# Fitting a minibinder to an actinomycete NAD-binding protein

How does a small helical protein cover a greasy patch while satisfying the polar groups around it? This site, on an NAD-binding protein from Actinomycetes, combines hydrophobic helix faces with charged side chains and a glycine-rich loop. The binder has 72 residues. Every structure and every binding outcome here is a computational prediction, not a measurement.

Target sequence: MTHGAVEMLALAGALGVDPDRFFEVIEGGPLDMGYLRAKTDLVRQGRLSPASFAVETAEKDARLIVAAGEDHGVRLDVLAAGAQRFRRAAAQGHGDEDMAASYHASFVP

Starting binder: GPENMTLKEKKEIAKKGFVETAEEHPDLNIFVVVFLFVALGQELGLTSKELRDILREIEREYGDLIEAHMNQ

Modelled complex:
């Protein structure tokens, strides 16, 4: 959920679309999720420190869960893609920031 | 161009755009699909209220399609 939210926010910047309009469109419907608003607000306000849940911790947890899935024949593609985003964000120096810093993984190799 | 289209025609284009995007790109997360819909609606000159109303129609009519994109 976090990765999808921050990817959407990154795309908004690239296309020049106001994130507030996006939230107005989903408001009061089944897609209006409090967690989504909270994580996108952290990015928009630059409030990624102190972390509620650090990128480094989230990457480690995701990697371990993917490995456990492999051991039991369960393919966890979505979680693995998320772990890759966390690895990129950590490599960019955002390892101690909130997991919403996955946002930064949208812009660099 | 968009200046020559009725409001009804603009709404139909936006709704069709959502459905086509979701169907053609099954790997996109639902929030990316909704965002592209908002971007299209903005280019067509639709208001946020109009887009919200269309999205509610889509949610009622294409619930399975939306569900398929929730976990991407």
């Amino acid at each position: 959920m976090t990765h999808g939210a921050v990817e959407m926010l990154a795309l908004a910047g690239a296309l020049g679309v106001d994130p507030d309009r996006f939230f107005e469109v989903i408001e009061g419907g089944p897609l209006d999720m409090g967690y989504l608003r909270a994580k996108t607000d952290l990015v928009r306000q630059g409030r990624l420190s102190p972390a509620s849940f650090a990128v480094e911790t989230a990457e480690k947890d995701a990697r371990l869960i993917v490995a456990a899935g492999e051991d039991h024949g369960v393919r966890l593609d979505v979680l693995a893609a998320g772990a890759q985003r966390f690895r990129r964000a950590a490599a960019q120096g955002h390892g101690d920031e909130d997991m919403a810093a996955s946002y930064h993984a949208s812009f660099v190799p | 161009g968009p200046e020559n289209m009725t409001l009804k025609e603009k709404k139909e284009i936006a709704k069709k755009g959502f459905v086509e995007t979701a169907e053609e790109h099954p790997d996109l997360n639902i929030f990316v699909v909704v965002f592209l819909f908002v971007a299209l609606g903005q280019e067509l000159g639709l208001t946020s209220k109009e887009l919200r109303d269309i999205l509610r129609e889509i949610e009622r009519e294409y619930g399975d399609l939306i569900e398929a994109h929730m976990n991407q």

Each design is made from, and compared with, the best one so far, called the working design. Replacements are always in the binder, and target residues are identified as such.

## Helix 3 and its neighbours

The first design is L55I, in helix 3, where leucine rests against target V25 and I26. One would expect this variant to bind more weakly than the start. Isoleucine only grazes target V25 and L31, and binder R56 loses its hydrogen bond to the backbone of target I26. Branching nearer the main chain probably fits this surface less well.

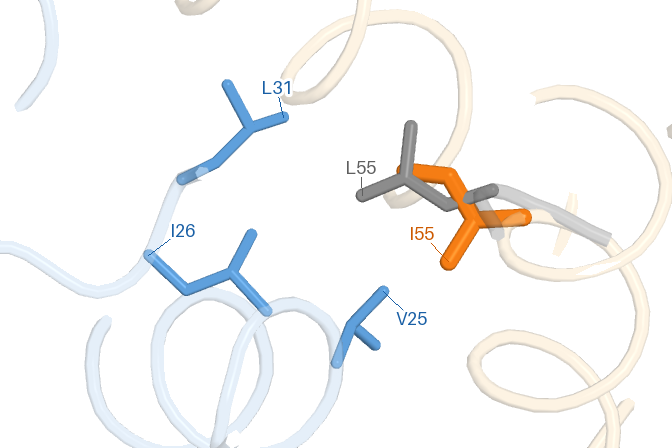
L55I beside target V25, I26 and L31, with the old side chain gray, the new one orange and target residues blue. In every panel, a dashed line is a polar contact in that particular model; the text follows the consensus of the predictions, so the two can differ.

S48V/E59H changes a serine that hydrogen-bonds to target R21 and E24, and a glutamate lying against target P30. The predicted call: worse. V48 touches target R21, E24 and V25 but cannot form those hydrogen bonds, while H59 stays on the proline. Binder R52 and L55 also lose packing. The missing hydroxyl may matter, though neither replacement is tested alone.

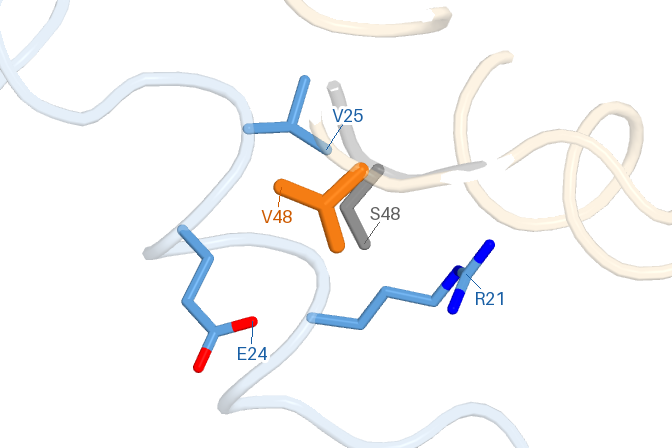
S48V near target R21, E24 and V25.

R52Q replaces an arginine that hydrogen-bonds to the backbone of target E24 and leans on target V25. When it enters the working design, predicted binding is essentially unchanged. Glutamine keeps both interactions and adds a bond to the backbone of target E27, suggesting that positive charge is dispensable here. The starting sequence remains the working design.

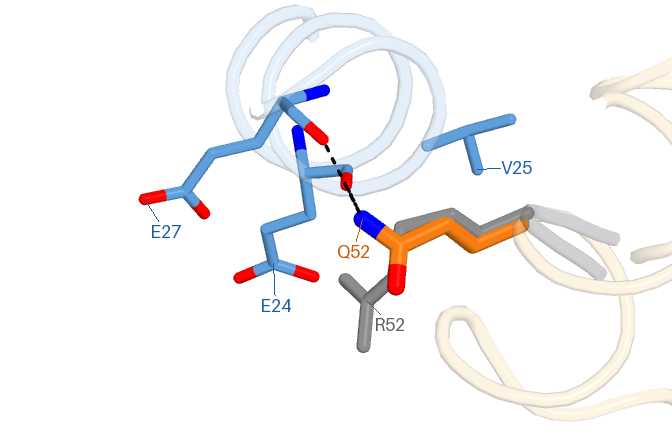
R52Q with target E24, V25 and E27.

R52E/R56A changes that same arginine together with R56, which bonds to the backbone of target I26 and E27. The expected effect on affinity is detrimental. The variant cannot be placed reliably, so its contacts are unknown. Plausibly, it suffers from losing two hydrogen-bond donors and bringing an acid close to target E24 and E27.

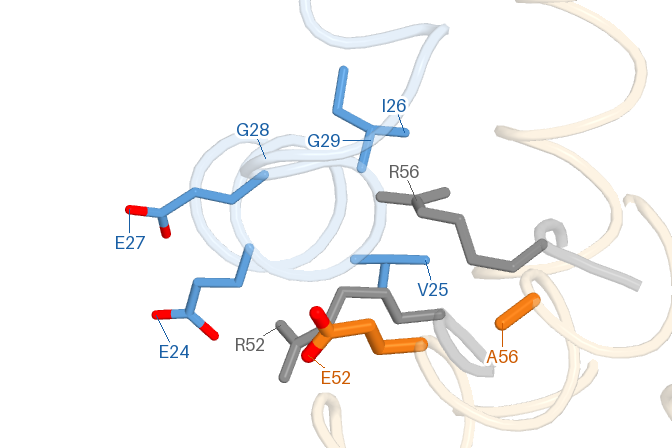
R52E/R56A beside the target stretch from E24 to G29.

V34L/R56A removes the R56 backbone bonds again and enlarges a helix 2 valine that touches target F22. According to the structural model, binding decreases sharply. No trustworthy complex emerges. Leucine may crowd the interface, but its effect cannot be separated from the loss of arginine.

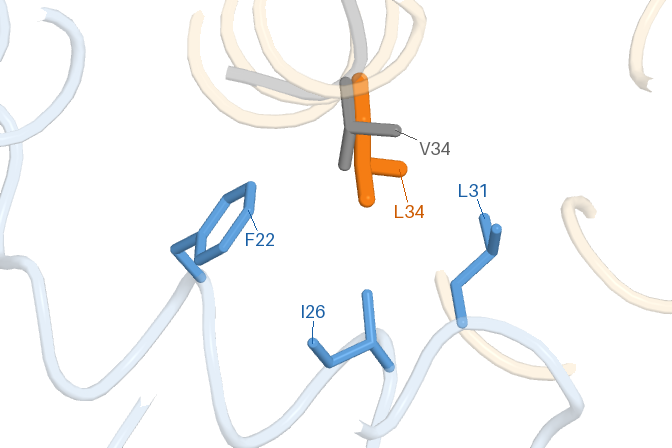
V34L near target F22, I26 and L31.

R52K/E59R alters the residue on target E24 and V25 and reverses the charge beside target P30. It leaves a weaker predicted binder, with an uncertain position on the target. Keeping a positive charge at 52 is apparently insufficient in this combination, although either replacement could be responsible.

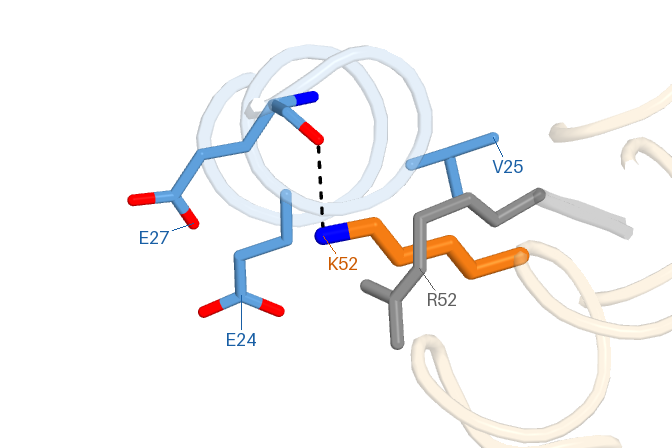
R52K with target E24, V25 and E27.

R52Y puts an aromatic ring in place of the arginine bonded to the target E24 backbone. One would expect weaker binding than with the working design. Tyrosine keeps the contact with target V25 but loses the hydrogen bond, and both R56 backbone bonds disappear too. A new bond from binder Q42 to the backbone of target G16 does not appear to compensate. Since glutamine is tolerated, position 52 seems to need a flexible donor that can reach the backbone.

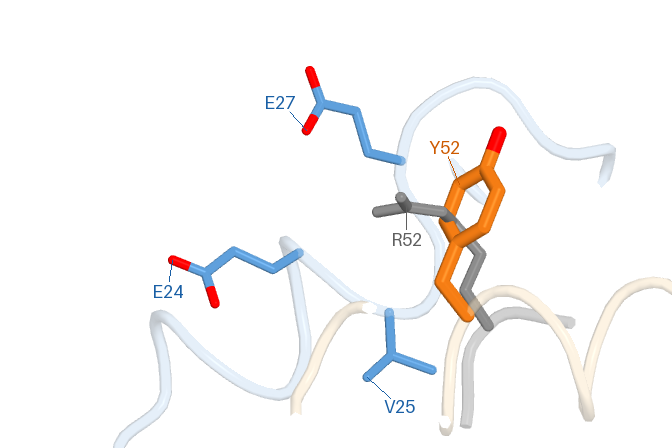
R52Y against target E24, V25 and E27.

## Helix 2 and the rim around target R21

Q42E/I54V changes a helix 2 glutamine that skims target G16, V17 and R21, and a helix 3 isoleucine with no lasting target contact. The predicted call: better. E42 lies against target R21 and forms a salt bridge with it, while V54 still makes no steady contact. The charge pair is the likelier explanation, though it is not isolated. Both replacements enter the working design.

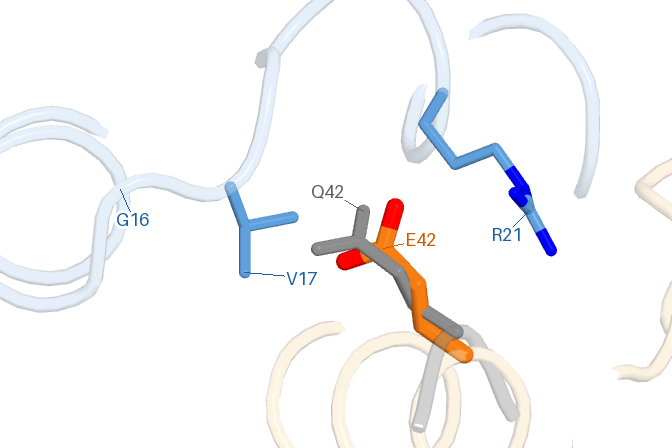
Q42E beside target G16, V17 and R21.

A39Y/L46Q replaces a helix 2 alanine that scarcely reaches target V17, and a loop leucine whose backbone bonds to target R21. When the pair is introduced, predicted binding improves. Y39 covers target L15 and V17, Q46 retains the backbone bond, and binder F31 gains contact with target A5. The ring probably buries hydrophobic surface that alanine leaves open, but glutamine may contribute. Both are carried forward.

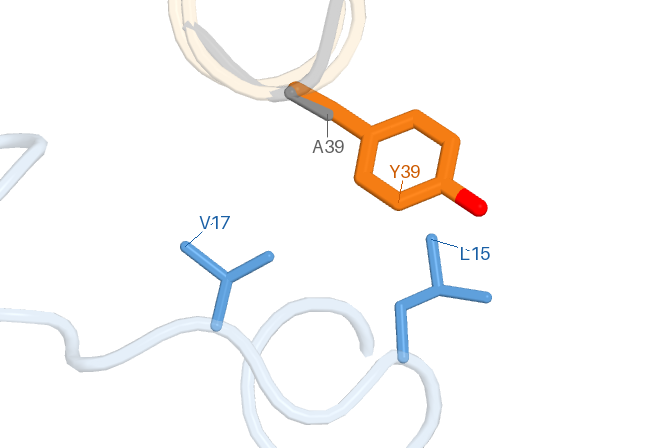
A39Y with target L15 and V17.

L36F/E42V enlarges binder L36, which just brushes target L11, and removes the glutamate paired with target R21. The expected effect on affinity is detrimental. F36 finds no steady partner, and V42 hardly reaches the arginine. Hydrogen bonds appear from binder N29 to target E7 and from binder R56 to the target V25 backbone, but they probably fail to offset the lost salt bridge.

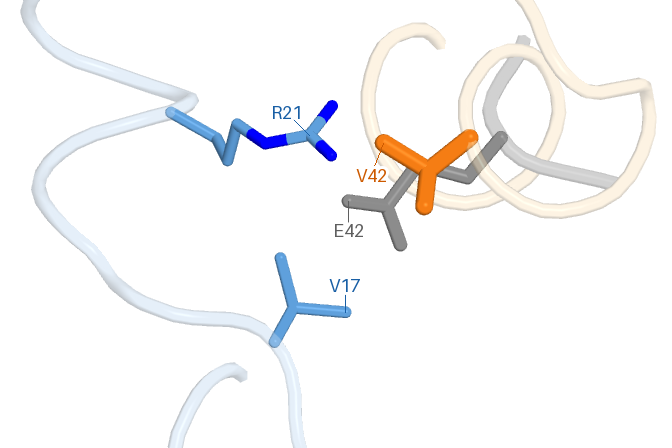
E42V near target V17 and R21.

## The hydrophobic centre and its flanks

F31V/Q46N shortens the loop residue backbone-bonded to target R21 and shrinks a helix 2 phenylalanine touching target M1, G4, A5, F22 and L36. According to the structural model, binding falls steeply. V31 reaches only target M8, and binder N29 leaves target G4. Because N46 preserves the backbone bond, the space vacated by the ring is the more plausible cause.

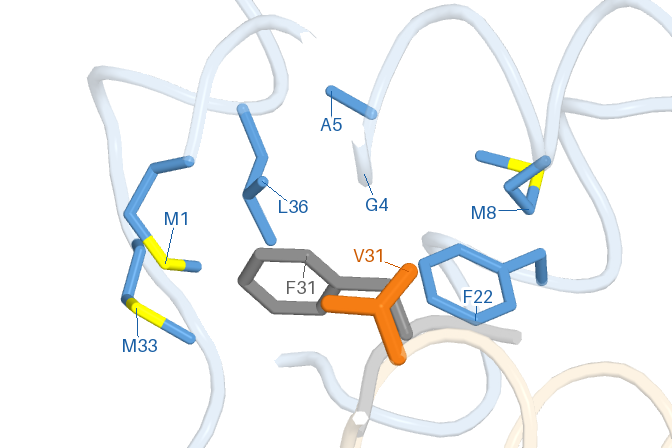
F31V among target M1, G4, A5, M8, F22, M33 and L36.

R56M/E59D replaces the arginine bonded to the backbone of target I26 and E27 and shortens the acid on target P30. It leaves a much weaker predicted binder. M56 touches target G29, but its side chain cannot donate hydrogen bonds, and D59 stays on the proline. Farther away, binder N29 and F31 lose target G4 and A5, respectively. Losing the arginine's hold may shift the whole binder.

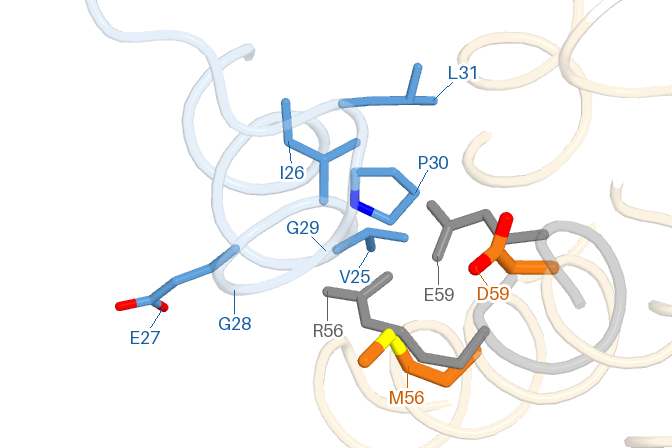
R56M/E59D along the target stretch from V25 to L31.

F35R/Y39W changes the helix 2 phenylalanine nestled among target M8, L11, A12, L15, V17 and F22, plus the tyrosine over target L15 and V17. One would expect far weaker binding than with the working design. The model finds no dependable arrangement. Burying a charge among nonpolar residues is likely costly, and tryptophan's bulk could add to the problem.

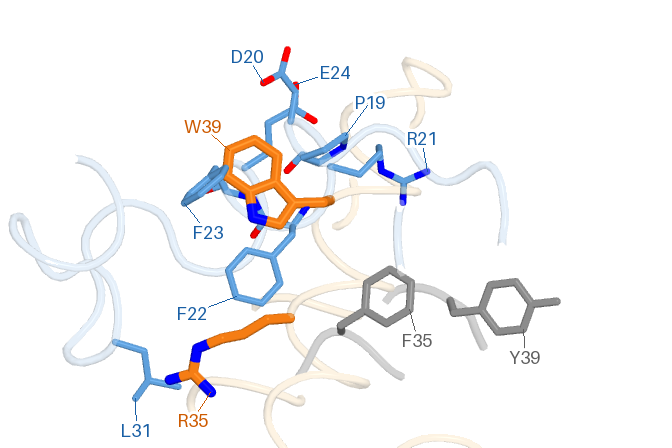
F35R/Y39W laid onto the earlier design's pose, with target P19 to E24 and L31.

L51F/L55W enlarges two helix 3 leucines, the first on target V25 and the second on target V25 and I26. The predicted call: much worse. How this variant would sit is unresolved. Two rings a helical turn apart may be too bulky to let the helix lie against the target.

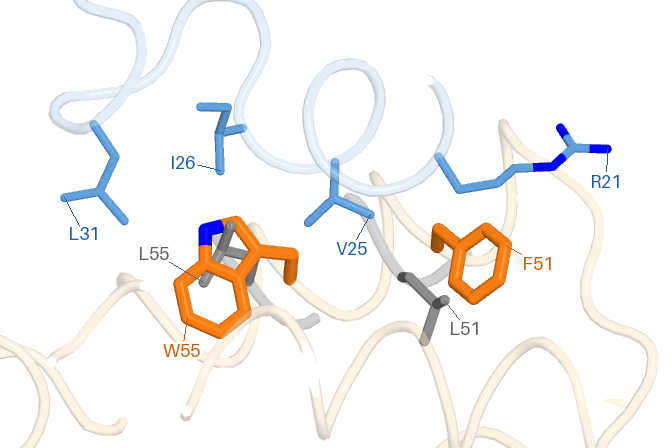
L51F/L55W near target R21, V25, I26 and L31.

L51W changes only the first of those leucines, the one on target V25. When it is introduced, predicted binding stays about the same. Tryptophan keeps that contact and binder F37 joins it, but the salt bridge between E42 and target R21 is lost, so gain and loss may cancel. Position 51 appears to tolerate a ring, which points toward L55W, or the combination, as the previous design's difficulty. The working design keeps leucine.

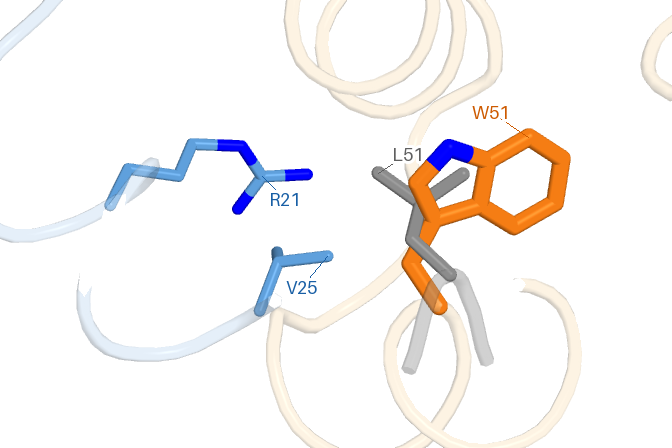
L51W beside target R21 and V25.

E42Y/E59Y replaces the glutamates at target R21 and P30 with tyrosines. The expected effect on affinity is strongly detrimental. There is no reliable complex to inspect. Tyrosine cannot maintain the salt bridge, a possible reason, but the contribution of position 59 is unknown.

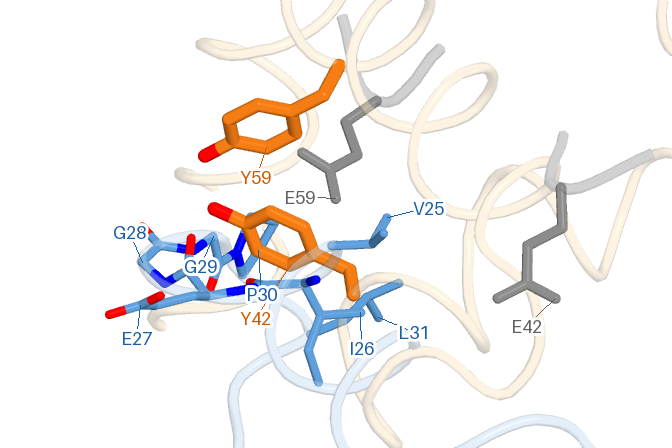
E42Y/E59Y laid onto the earlier design's pose, with target V25 to L31.

F35I exchanges the ring among target M8, L11, A12, L15, V17 and F22 for a smaller branched side chain. According to the structural model, binding increases. Isoleucine keeps these partners except target L15, which binder Y39 already covers. Binder V32, L36 and F37 now reach target E7, L11 and V25, respectively, suggesting that less bulk lets helix 2 settle closer. F35I joins the working design.

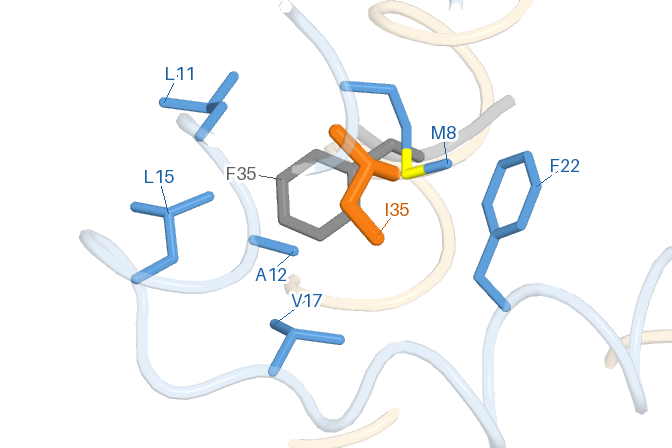
F35I among target M8, L11, A12, L15, V17 and F22.

F31I/I35V trims that isoleucine and the phenylalanine now touching target G4, A5, M8, F22 and L36. It leaves a far weaker predicted binder. I31 picks up target M33 but loses target G4 and A5, while V35 loses target L11 and V17. The contacts of binder N29, V32 and L36 with the target's first helix vanish. Together, the smaller side chains probably underfill the centre.

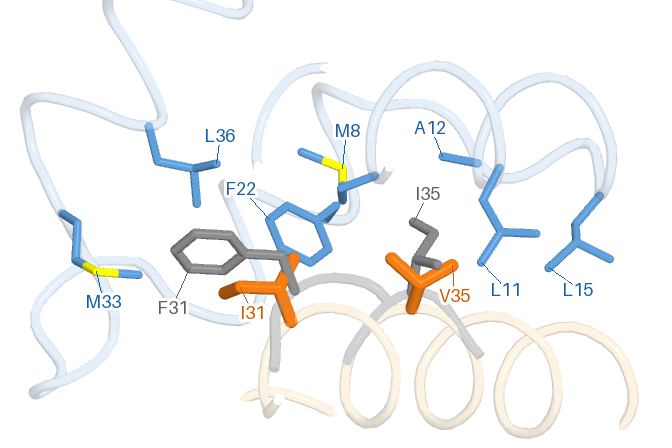
F31I/I35V with target M8, L11, A12, L15, F22, M33 and L36.

## What the target asks of a binder

The best design overall carries F35I/A39Y/Q42E/L46Q/I54V. It is predicted to bind far better than the start, and its interface is modelled with confidence.

Final binder: GPENMTLKEKKEIAKKGFVETAEEHPDLNIFVVVILFVYLGEELGQTSKELRDVLREIEREYGDLIEAHMNQ

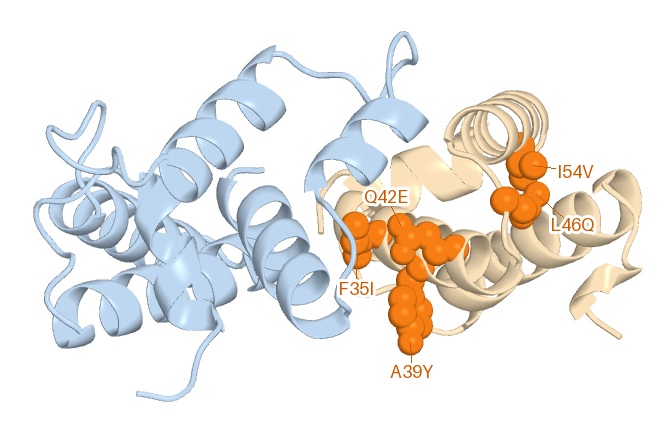
The whole final complex, with the target pale blue, the binder pale orange and side chains that differ from the start as orange spheres.

The predictions favor a hydrophobic helix 2 with carefully matched sizes: phenylalanine at 31 reaching target G4, A5 and F22, isoleucine at 35 between target M8, L11, V17 and F22, and tyrosine at 39 over target L15. On helix 3, leucine at 55 suits target V25 and I26, while position 51 accepts more bulk without benefit.

Around this centre, they favor specific polar partners: glutamate at 42 for target R21, serine at 48 for target R21 and E24, and arginine or glutamine at 52 with arginine at 56 for the target backbone from E24 to E27.

They argue against shrinking 31, burying charge at 35, branching or enlarging 55, and stripping the polar side chains from 42, 48 or 56. Most of these cautions rest on paired replacements, so they are less certain than the single-replacement preferences for isoleucine over phenylalanine at 35, leucine over isoleucine at 55, and arginine over tyrosine at 52.